The target is a bacterial alpha-ketoglutarate-dependent taurine dioxygenase. The site addressed by this 94-residue minibinder combines helices, short stretches of strand and neighbouring loops. Every structure and binding outcome here is computed, with nothing measured.

Target sequence: MMVTPDTARTPGDDVSDRSPQDSDAVWTRPDFPDSSTWTVVLSEAERAEIVDAGRADGLDPSRLFPTLRSRCEEWAHTLSAGCGFVLLRGFPVDELGTEQTERAYLALGAMLGTPVGQDREGSVLTHIRDERITRTDPTVRLYRTRERQDFHTDGSDLVSLLCLSQAQAGGESLIASSAAIYNEVLRRRPDLLEVLYSPMPWDRNGEEPPGQPPYFELAPLNDIDGAPRLFYISWYIRDSQRHPEAPRLTAGQLEALELVETIANEPRFHVEMVFEPGDIQILHNGRILHARNAYRDHPDLDQRRHLLRLWLTARNFHGVAEPLRSGIPSRSANDGPAATR

Starting binder: GRRYFFSDYDEETEERLQDLVARAKNGDRFALSFLYILFLEYGFFMEEAGDDDEEERESAERFMRRLLQYSRRMDPDFDGGEWELFRLLVRLLR

Co-folded model of the target and the binder:
């Protein structure tokens, strides 16, 4: 008498351990039937608080944003525990000069987190506009061109974009739930989900110190604080292959990257935002992929598309972007003042 | 973990602050922006701090005292308090 033993099974298979995410971070476009579902309109009083911060004259810094501070707790909750994004409407771009706008915007960001450097120069605020530079050089960041910027995540816990002026045409912001993409990869191709947990090479864009490798290794998916986080910049990963010393991407790795991109580009998986001057988009980079359509600018230089970008280390969901930041040479500004030594 | 730069002000934090001030003196825009943000965060924390925050409040106050002491490195004629420091930082960020 022979019974097939249960010991023939392989308990603890990683593929069999993955479950769909089922939190408020999982969403698709139909969950947001119109823009009012994600737009926070600033009141006249709230706008005045921002004007006061930008002007800074005679104001007690400890008392900035008396109304906005409590409202900011709602934004922080939505970013950390909700859908992972918010759009603020009404930043007073017409009432402030350039320097005042930057001060007010930095001060507003300080309510949510600590600003960190975004590039090799350690820029805390980055001006996003067409600098008339072609993309063919891998060291040219896409935000410096008017070409489409494909779906990706930034190297910070939170990314914020303030619209100073919009493009003449195009330039729409697209955002997608990384948790919804995770679930769809799991449904279609659980084998490729496991590939996304494997390290891939990422290009350092010529920013590496002398004598250091021109690439770093990072898996796109990492479990951080009990949740999957997707780090995704497909051109950083693909461009690493220009270095003979970088590991070759496997066919499965290329297929996994293509699947993520395909799902993000499916109409039901993303929301489209058309920015107006004074709009501030704030994204949780561990939960949101974002893209920007190509655009055409007005011939007049003062009417061209122009955004301000902040990267923030969040205070209410510790260090979720650290694996990506650790690979980028400009990360020294991300660790605060001493990191730039 | 640590919520703010000043939450546990120790010798390492003081060395970091001195480096930041030295960089700001030399026109480093990141250092100036970061000092400005630290000043604002100090203000937010001091308004919100409750009874359970006494140790962190003492640490924040030590941070501010040190920053005021070091501000003469950015402006030798500086002889002010928190308000004058705020105005100095805003002016330097121009």
């Amino acid at each position: 008498m022979m019974v097939t033993p249960d010991t023939a099974r392989t308990p603890g298979d990683d593929v069999s351990d993955r479950s769909p995410q089922d939190s408020d971070a999982v969403w698709t476009r139909p969950d947001f039937p119109d823009s009012s579902t994600w737009t926070v309109v600033l009141s006249e009083a709230e706008r005045a608080e921002i004007v006061d911060a930008g002007r800074a004259d005679g104001l007690d810094p400890s008392r900035l944003f008396p109304t906005l501070r409590s409202r900011c707790e709602e934004w922080a909750h939505t970013l950390s525990a909700g859908c992972g994004f918010v759009l603020l409407r009404g930043f007073p771009v017409d009432e402030l000069g350039t320097e005042q706008t930057e001060r007010a915007y930095l001060a507003l960001g300080a309510m949510l987190g600590t600003p960190v450097g975004q590039d090799r120069e350690g820029s805390v605020l980055t001006h996003i506009r067409d600098e008339r530079i072609t993309r063919t050089d891998p060291t040219v960041r896409l935000y410096r061109t008017r070409e489409r910027q494909d779906f990706h995540t930034d190297g910070s816990d939170l990314v914020s974009l303030l619209c100073l002026s919009q493009a003449q045409a195009g330039g729409e912001s697209l955002i997608a739930s990384s948790a919804a993409i995770y679930n769809e990869v799991l449904r279609r191709r659980p084998d490729l989900l496991e590939v996304l947990y494997s390290p891939m090479p990422w290009d350092r864009n010529g920013e590496e110190p002398p004598g250091q490798p021109p690439y770093f290794e990072l898996a796109p998916l990492n479990d951080i604080d009990g949740a999957p986080r997707l780090f995704y910049i497909s051109w950083y990963i693909r461009d690493s292959q220009r270095h003979p010393e970088a590991p070759r991407l496997t066919a499965g790795q290329l297929e996994a990257l293509e699947l993520v991109e395909t799902i993000a580009n499916e109409p039901r998986f993303h929301v489209e935002m058309v920015f107006e001057p004074g709009d501030i988009q704030i994204l949780h980079n561990g939960r949101i992929l974002h893209a920007r359509n190509a655009y055409r600018d007005h011939p007049d230089l003062d009417q061209r598309r122009h955004l301000l970008r902040l990267w923030l280390t969040a205070r209410n969901f510790h260090g979720v972007a650290e694996p990506l930041r650790s690979g980028i040479p400009s990360r020294s500004a991300n660790d605060g003042p001493a990191a730039t030594r | 973990g640590r919520r703010y730069f000043f939450s546990d002000y120790d010798e390492e934090t003081e060395e970091r602050l001195q480096d930041l001030v030295a960089r700001a003196k030399n026109g480093d825009r990141f250092a100036l922006s970061f000092l400005y943000i630290l000043f604002l965060e100090y203000g937010f924390f001091m308004e919100e701090a409750g009874d359970d925050d006494e140790e962190e409040r003492e640490s924040a106050e030590r941070f501010m005292r040190r920053l005021l002491q070091y501000s003469r490195r950015m402006d030798p004629d500086f002889d002010g308090g928190e308000w004058e420091l705020f105005r100095l930082l805003v002016r330097l960020l121009r």

Each candidate makes one swap in the best design so far, initially the starting binder.

Problem: Is the Phe30Ile candidate predicted to lose affinity for the target?

Solution: Yes, predicted affinity is lost. Phe30, in the binder's second helix, rests against target loop residues Gly122 and Val124. The isoleucine candidate cannot be placed reliably, so no new contacts explain the loss. Phe30 stays.

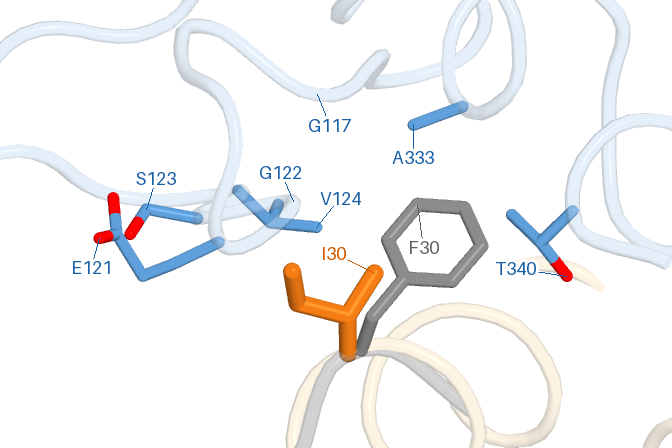
Phe30Ile overlaid on the earlier pose near target Gly122 and Val124, with the old side chain gray, the new one orange and target residues blue. These views use one predicted model apiece and draw its polar contacts as dashes; only those that persist from model to model count as bonds in the text.

Problem: Is the Phe86Tyr candidate modelled to bind more tightly than the best design so far?

Solution: No; modelled binding is weaker. Phe86, in the binder's fourth helix, lies against target Ala56 and Pro61. An added hydroxyl may suit these nonpolar neighbours poorly, though the candidate's pose is too uncertain to tell. The swap is dropped.

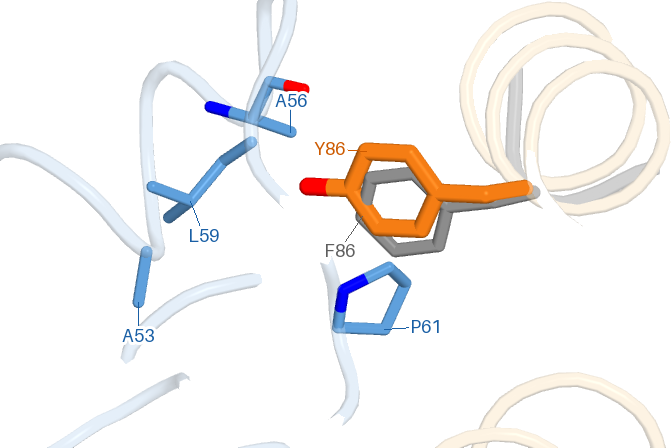
Phe86Tyr overlaid on the earlier pose, with target Ala56, Leu59 and Pro61.

Problem: Does Ser33Trp damage predicted binding?

Solution: It does; predicted binding suffers. The binder's small Ser33, in the second helix, touches target Val124. A bulky indole may not fit there, but no dependable pose emerges to confirm crowding. Serine remains.

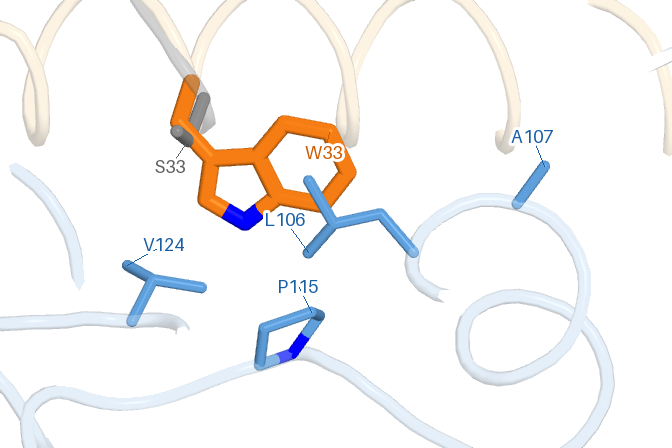
Ser33Trp overlaid on the earlier pose, with target Leu106, Pro115 and Val124.

Problem: What is the expected affinity change for Ile37Val?

Solution: A large predicted increase. Ile37, in the binder's second helix, meets target Leu106, Ala110 and Pro115. Valine, one carbon smaller, keeps Leu106 and Pro115, while binder Tyr36 gains a hydrogen bond to the backbone of target Arg103. Trimming the side chain plausibly lets the helix settle better against this nonpolar patch. Val37 is carried forward.

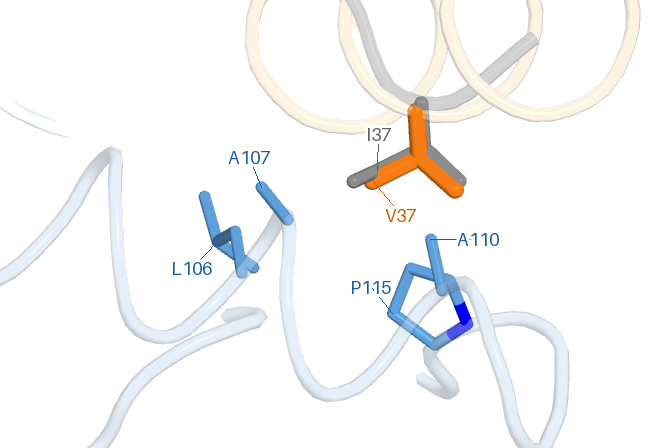
Ile37Val beside target Leu106, Ala110 and Pro115.

Problem: After Phe86Leu, is the binder predicted to bind more or less avidly?

Solution: Less avidly, the prediction suggests. The binder's fourth-helix ring sits against target Ala56 and Pro61, whereas leucine only grazes Ala56 and Leu59. Binder Val90 also loses Ala56, and new contacts from binder Glu47 and Arg94 do not compensate. Taken with the tyrosine result, this patch seems to prefer a fully nonpolar ring. Phe86 stays.

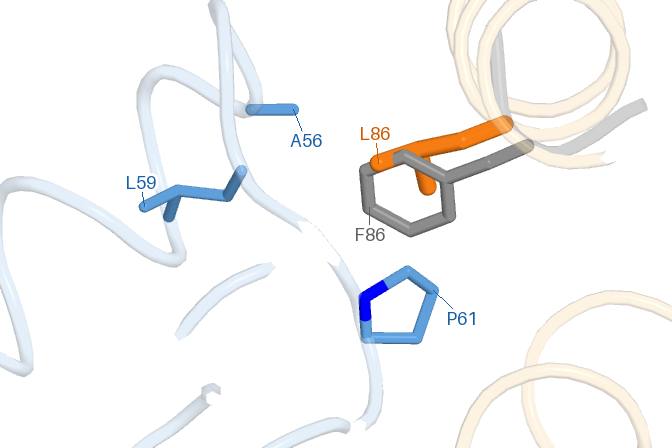
Phe86Leu beside target Ala56, Leu59 and Pro61.

Problem: Does the Arg16Lys candidate lose computed affinity?

Solution: No, computed affinity is preserved. Arg16, in the binder's first helix, only brushes target Pro337, and lysine similarly skims Thr340. Keeping the positive charge at such a marginal position probably disturbs little. The swap is not retained.

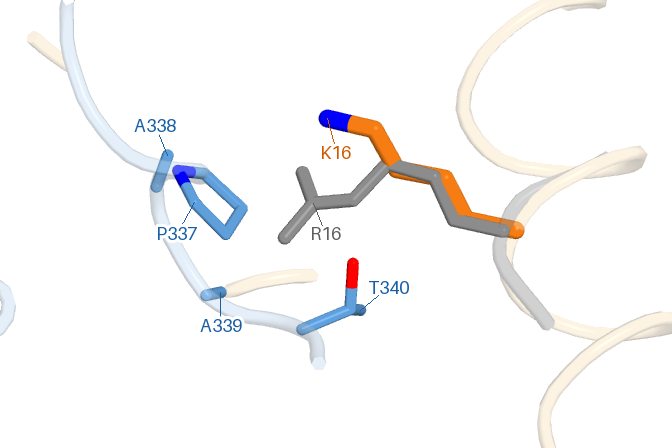
Arg16Lys near target Pro337 and Thr340.

Problem: Is the Gly43Val candidate predicted to bind more tightly than the best design so far?

Solution: Yes, it is predicted to bind more tightly. Lacking a side chain, Gly43 in the binder's second helix scarcely reaches target Ser62 and Arg69. Valine nestles against Pro61 and Ser62, apparently filling a gap. Elsewhere, binder Phe30 meets target Asp335, binder Glu47 meets Ser62, and binder Trp83 hydrogen-bonds to the backbone of target Leu59. Val43 is carried forward with Val37.

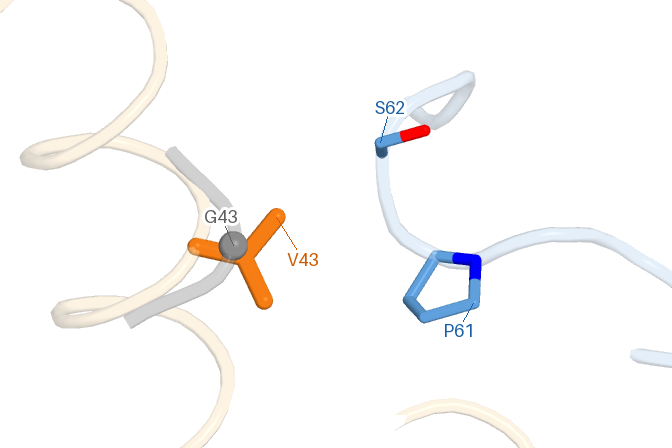
Gly43Val beside target Pro61 and Ser62.

Problem: Does Ser33Thr damage modelled binding?

Solution: It doesn't; modelled binding is stable. Threonine keeps serine's contact with target Val124 and adds Leu106. However, its second-helix neighbours Tyr36 and Val37 both lose target Leu106, and Tyr36 also loses target Ala107. The extra methyl seems merely to redistribute packing, so modest growth is tolerated where tryptophan is not. Ser33 stays.

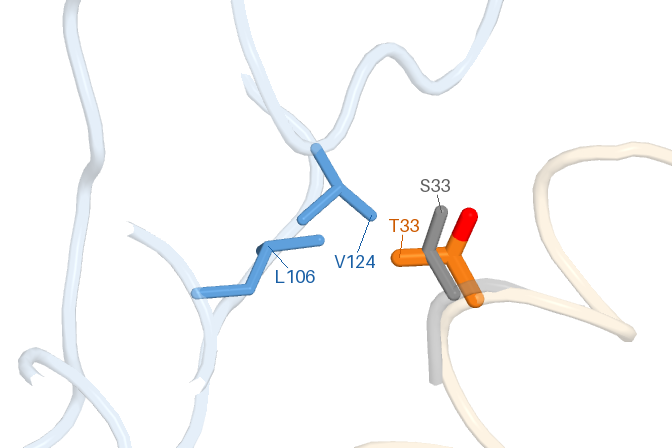
Ser33Thr beside target Leu106 and Val124.

Problem: What is the expected affinity change for Trp83Glu?

Solution: None to speak of is predicted. Trp83, in the binder's fourth helix, covers the target loop from Gly58 to Pro61 and hydrogen-bonds to Leu59's backbone. Glutamate gives this up and brings a negative charge near the target's acidic Asp60. The contacts do not explain why this costs so little. The swap is set aside.

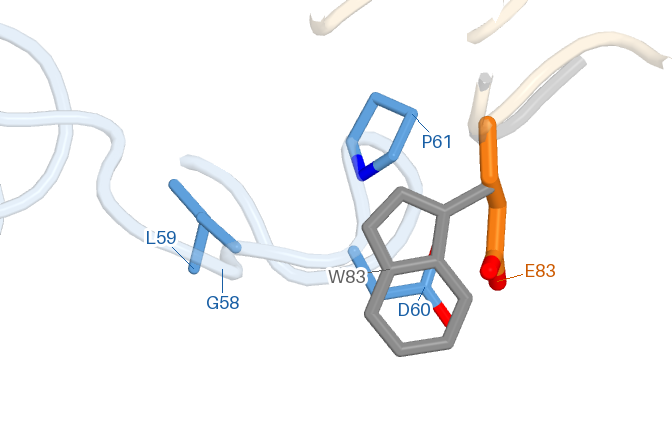
Trp83Glu beside the target loop from Gly58 to Pro61.

Problem: After Tyr4Glu, is the binder expected to bind more or less avidly?

Solution: Less avidly, it seems from the prediction. Tyr4, in a binder loop, leans on target Arg315, while glutamate finds no lasting partner. Binder Glu41 loses its salt bridge to Arg315, and binder Arg2 now meets that residue, putting positive charges together. The tyrosine may help organize this corner in a way an opposite charge alone cannot. Tyr4 stays.

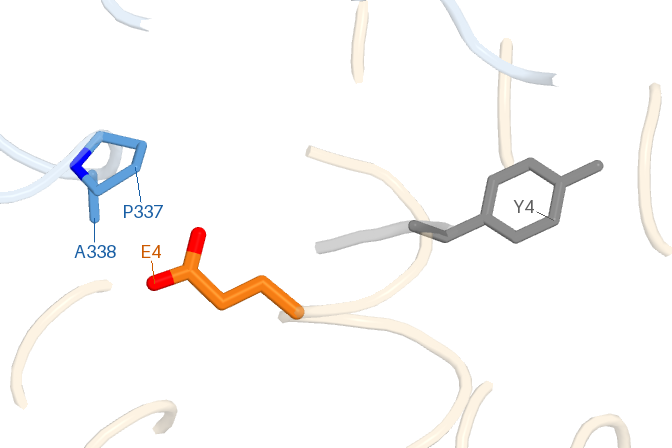
Tyr4Glu, with the old binder overlaid on the new pose, near target Pro337 and Ala338.

Problem: Is the Trp83Asp candidate predicted to lose affinity?

Solution: No, predicted affinity is preserved. Like glutamate, aspartate surrenders the indole's contacts with the target loop and sits near Asp60. Binder Leu40 and Phe44 gain target Leu64 as binder Phe86 loses it. Both acidic swaps suggest that position 83 contributes less than its contacts imply. Trp83 remains.

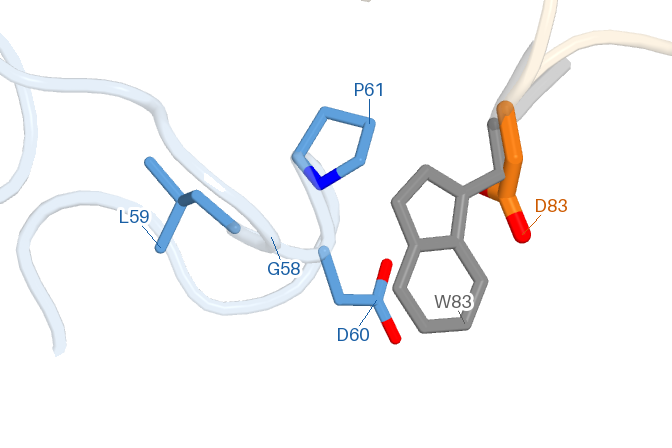
Trp83Asp beside target Gly58, Leu59, Asp60 and Pro61.

Problem: Is the Phe44Tyr candidate computed to bind more tightly than the best design so far?

Solution: No, computed binding is essentially unchanged. Phe44, in the binder's second helix, lies among target Phe65, Arg69, Ala110 and Met111. Tyrosine keeps them all and adds a hydrogen bond to the backbone of target Ala107. That bond may only repay the cost of taking the hydroxyl out of water. Phe44 stays.

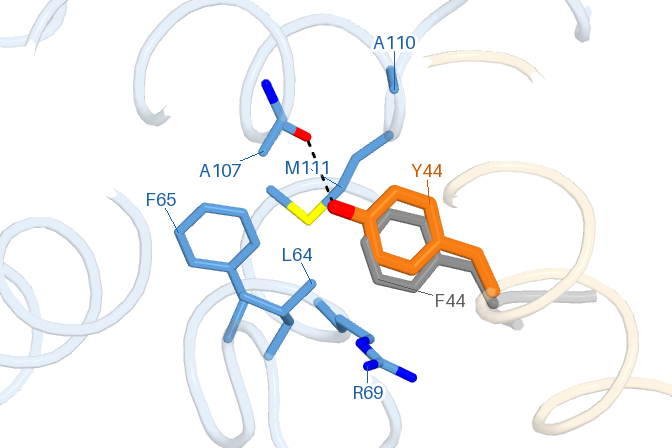
Phe44Tyr among target Phe65, Arg69, Ala107, Ala110 and Met111.

Problem: Does Phe44Leu damage expected binding?

Solution: It does; expected binding suffers. Leucine loses the ring's hold on target Phe65, Ala110 and Met111, making only glancing contact with Arg69 and Arg315. Gains elsewhere, including binder Leu40 against target Leu64, fall short. Since tyrosine is tolerated, this pocket probably needs the reach and flat face of an aromatic ring. The swap is dropped.

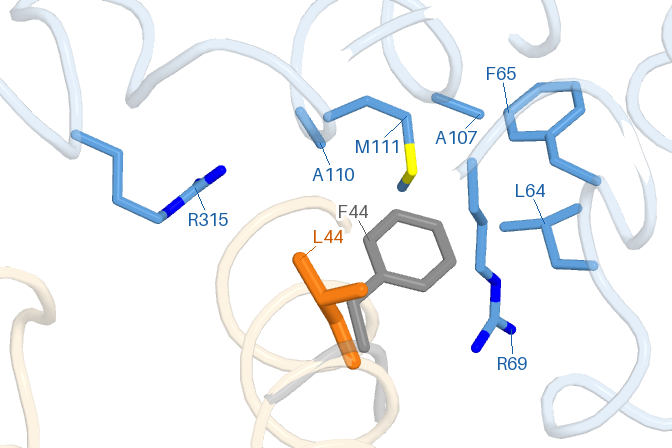
Phe44Leu with target Phe65, Arg69, Ala110, Met111 and Arg315.

Problem: What is the expected affinity change for Phe30Asn?

Solution: A predicted increase. In the best design so far, the binder's second-helix Phe30 touches target Gly122, Val124, Asp335 and Gly336. Asparagine lies against Gly122 and Ser123 and hydrogen-bonds to Val124's backbone. An amide can pair with exposed loop backbone as neither phenylalanine nor isoleucine can, which may explain the gain, although isoleucine is tested in an earlier background. Packing also shifts: binder Phe34 gains target Val124 and binder Leu40 and Phe44 gain target Leu64, while binder Arg3, Tyr36 and Trp83 lose some contact. Asn30 is kept.

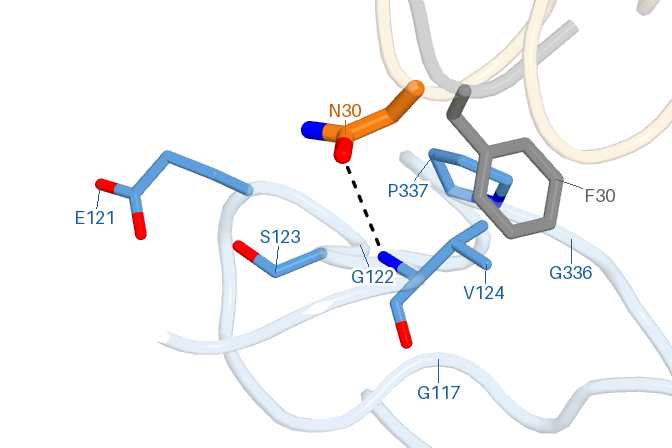
Phe30Asn beside target Gly122, Ser123 and Val124.

The best design overall is Phe30Asn+Ile37Val+Gly43Val. It is predicted to bind far better than the start, with a confidently modelled interface.

Final binder: GRRYFFSDYDEETEERLQDLVARAKNGDRNALSFLYVLFLEYVFFMEEAGDDDEEERESAERFMRRLLQYSRRMDPDFDGGEWELFRLLVRLLR

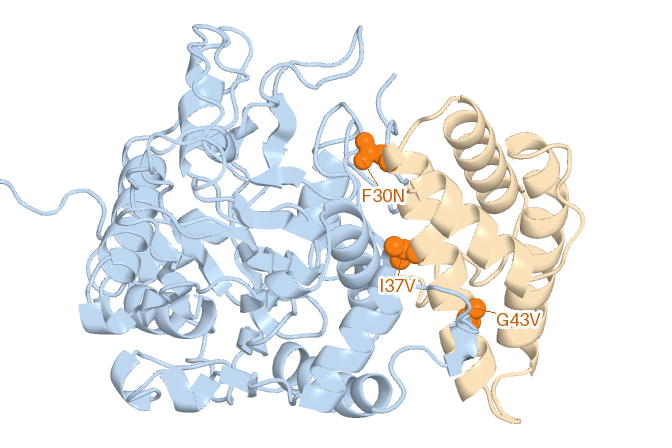
The final complex, with the target pale blue, the binder pale orange and the side chains of Phe30Asn+Ile37Val+Gly43Val as orange spheres.

The predictions favor a binder whose second helix carries the interface with closely fitted side chains. They prefer asparagine at 30 for the backbone of target Val124, a small residue at 33, valine at 37 against target Leu106 and Pro115, valine at 43 against target Pro61 and Ser62, and an aromatic ring at 44 beside target Phe65 and Met111. Beyond that helix, they favor binder Phe86 on target Ala56 and Pro61, and binder Tyr4 on target Arg315, alongside the salt bridge from binder Glu41. Binder positions 16 and 83 tolerate the swaps tried. The predictions argue against isoleucine at 30 or 37, tryptophan at 33, glycine at 43, leucine at 44 or 86, tyrosine at 86 and glutamate at 4.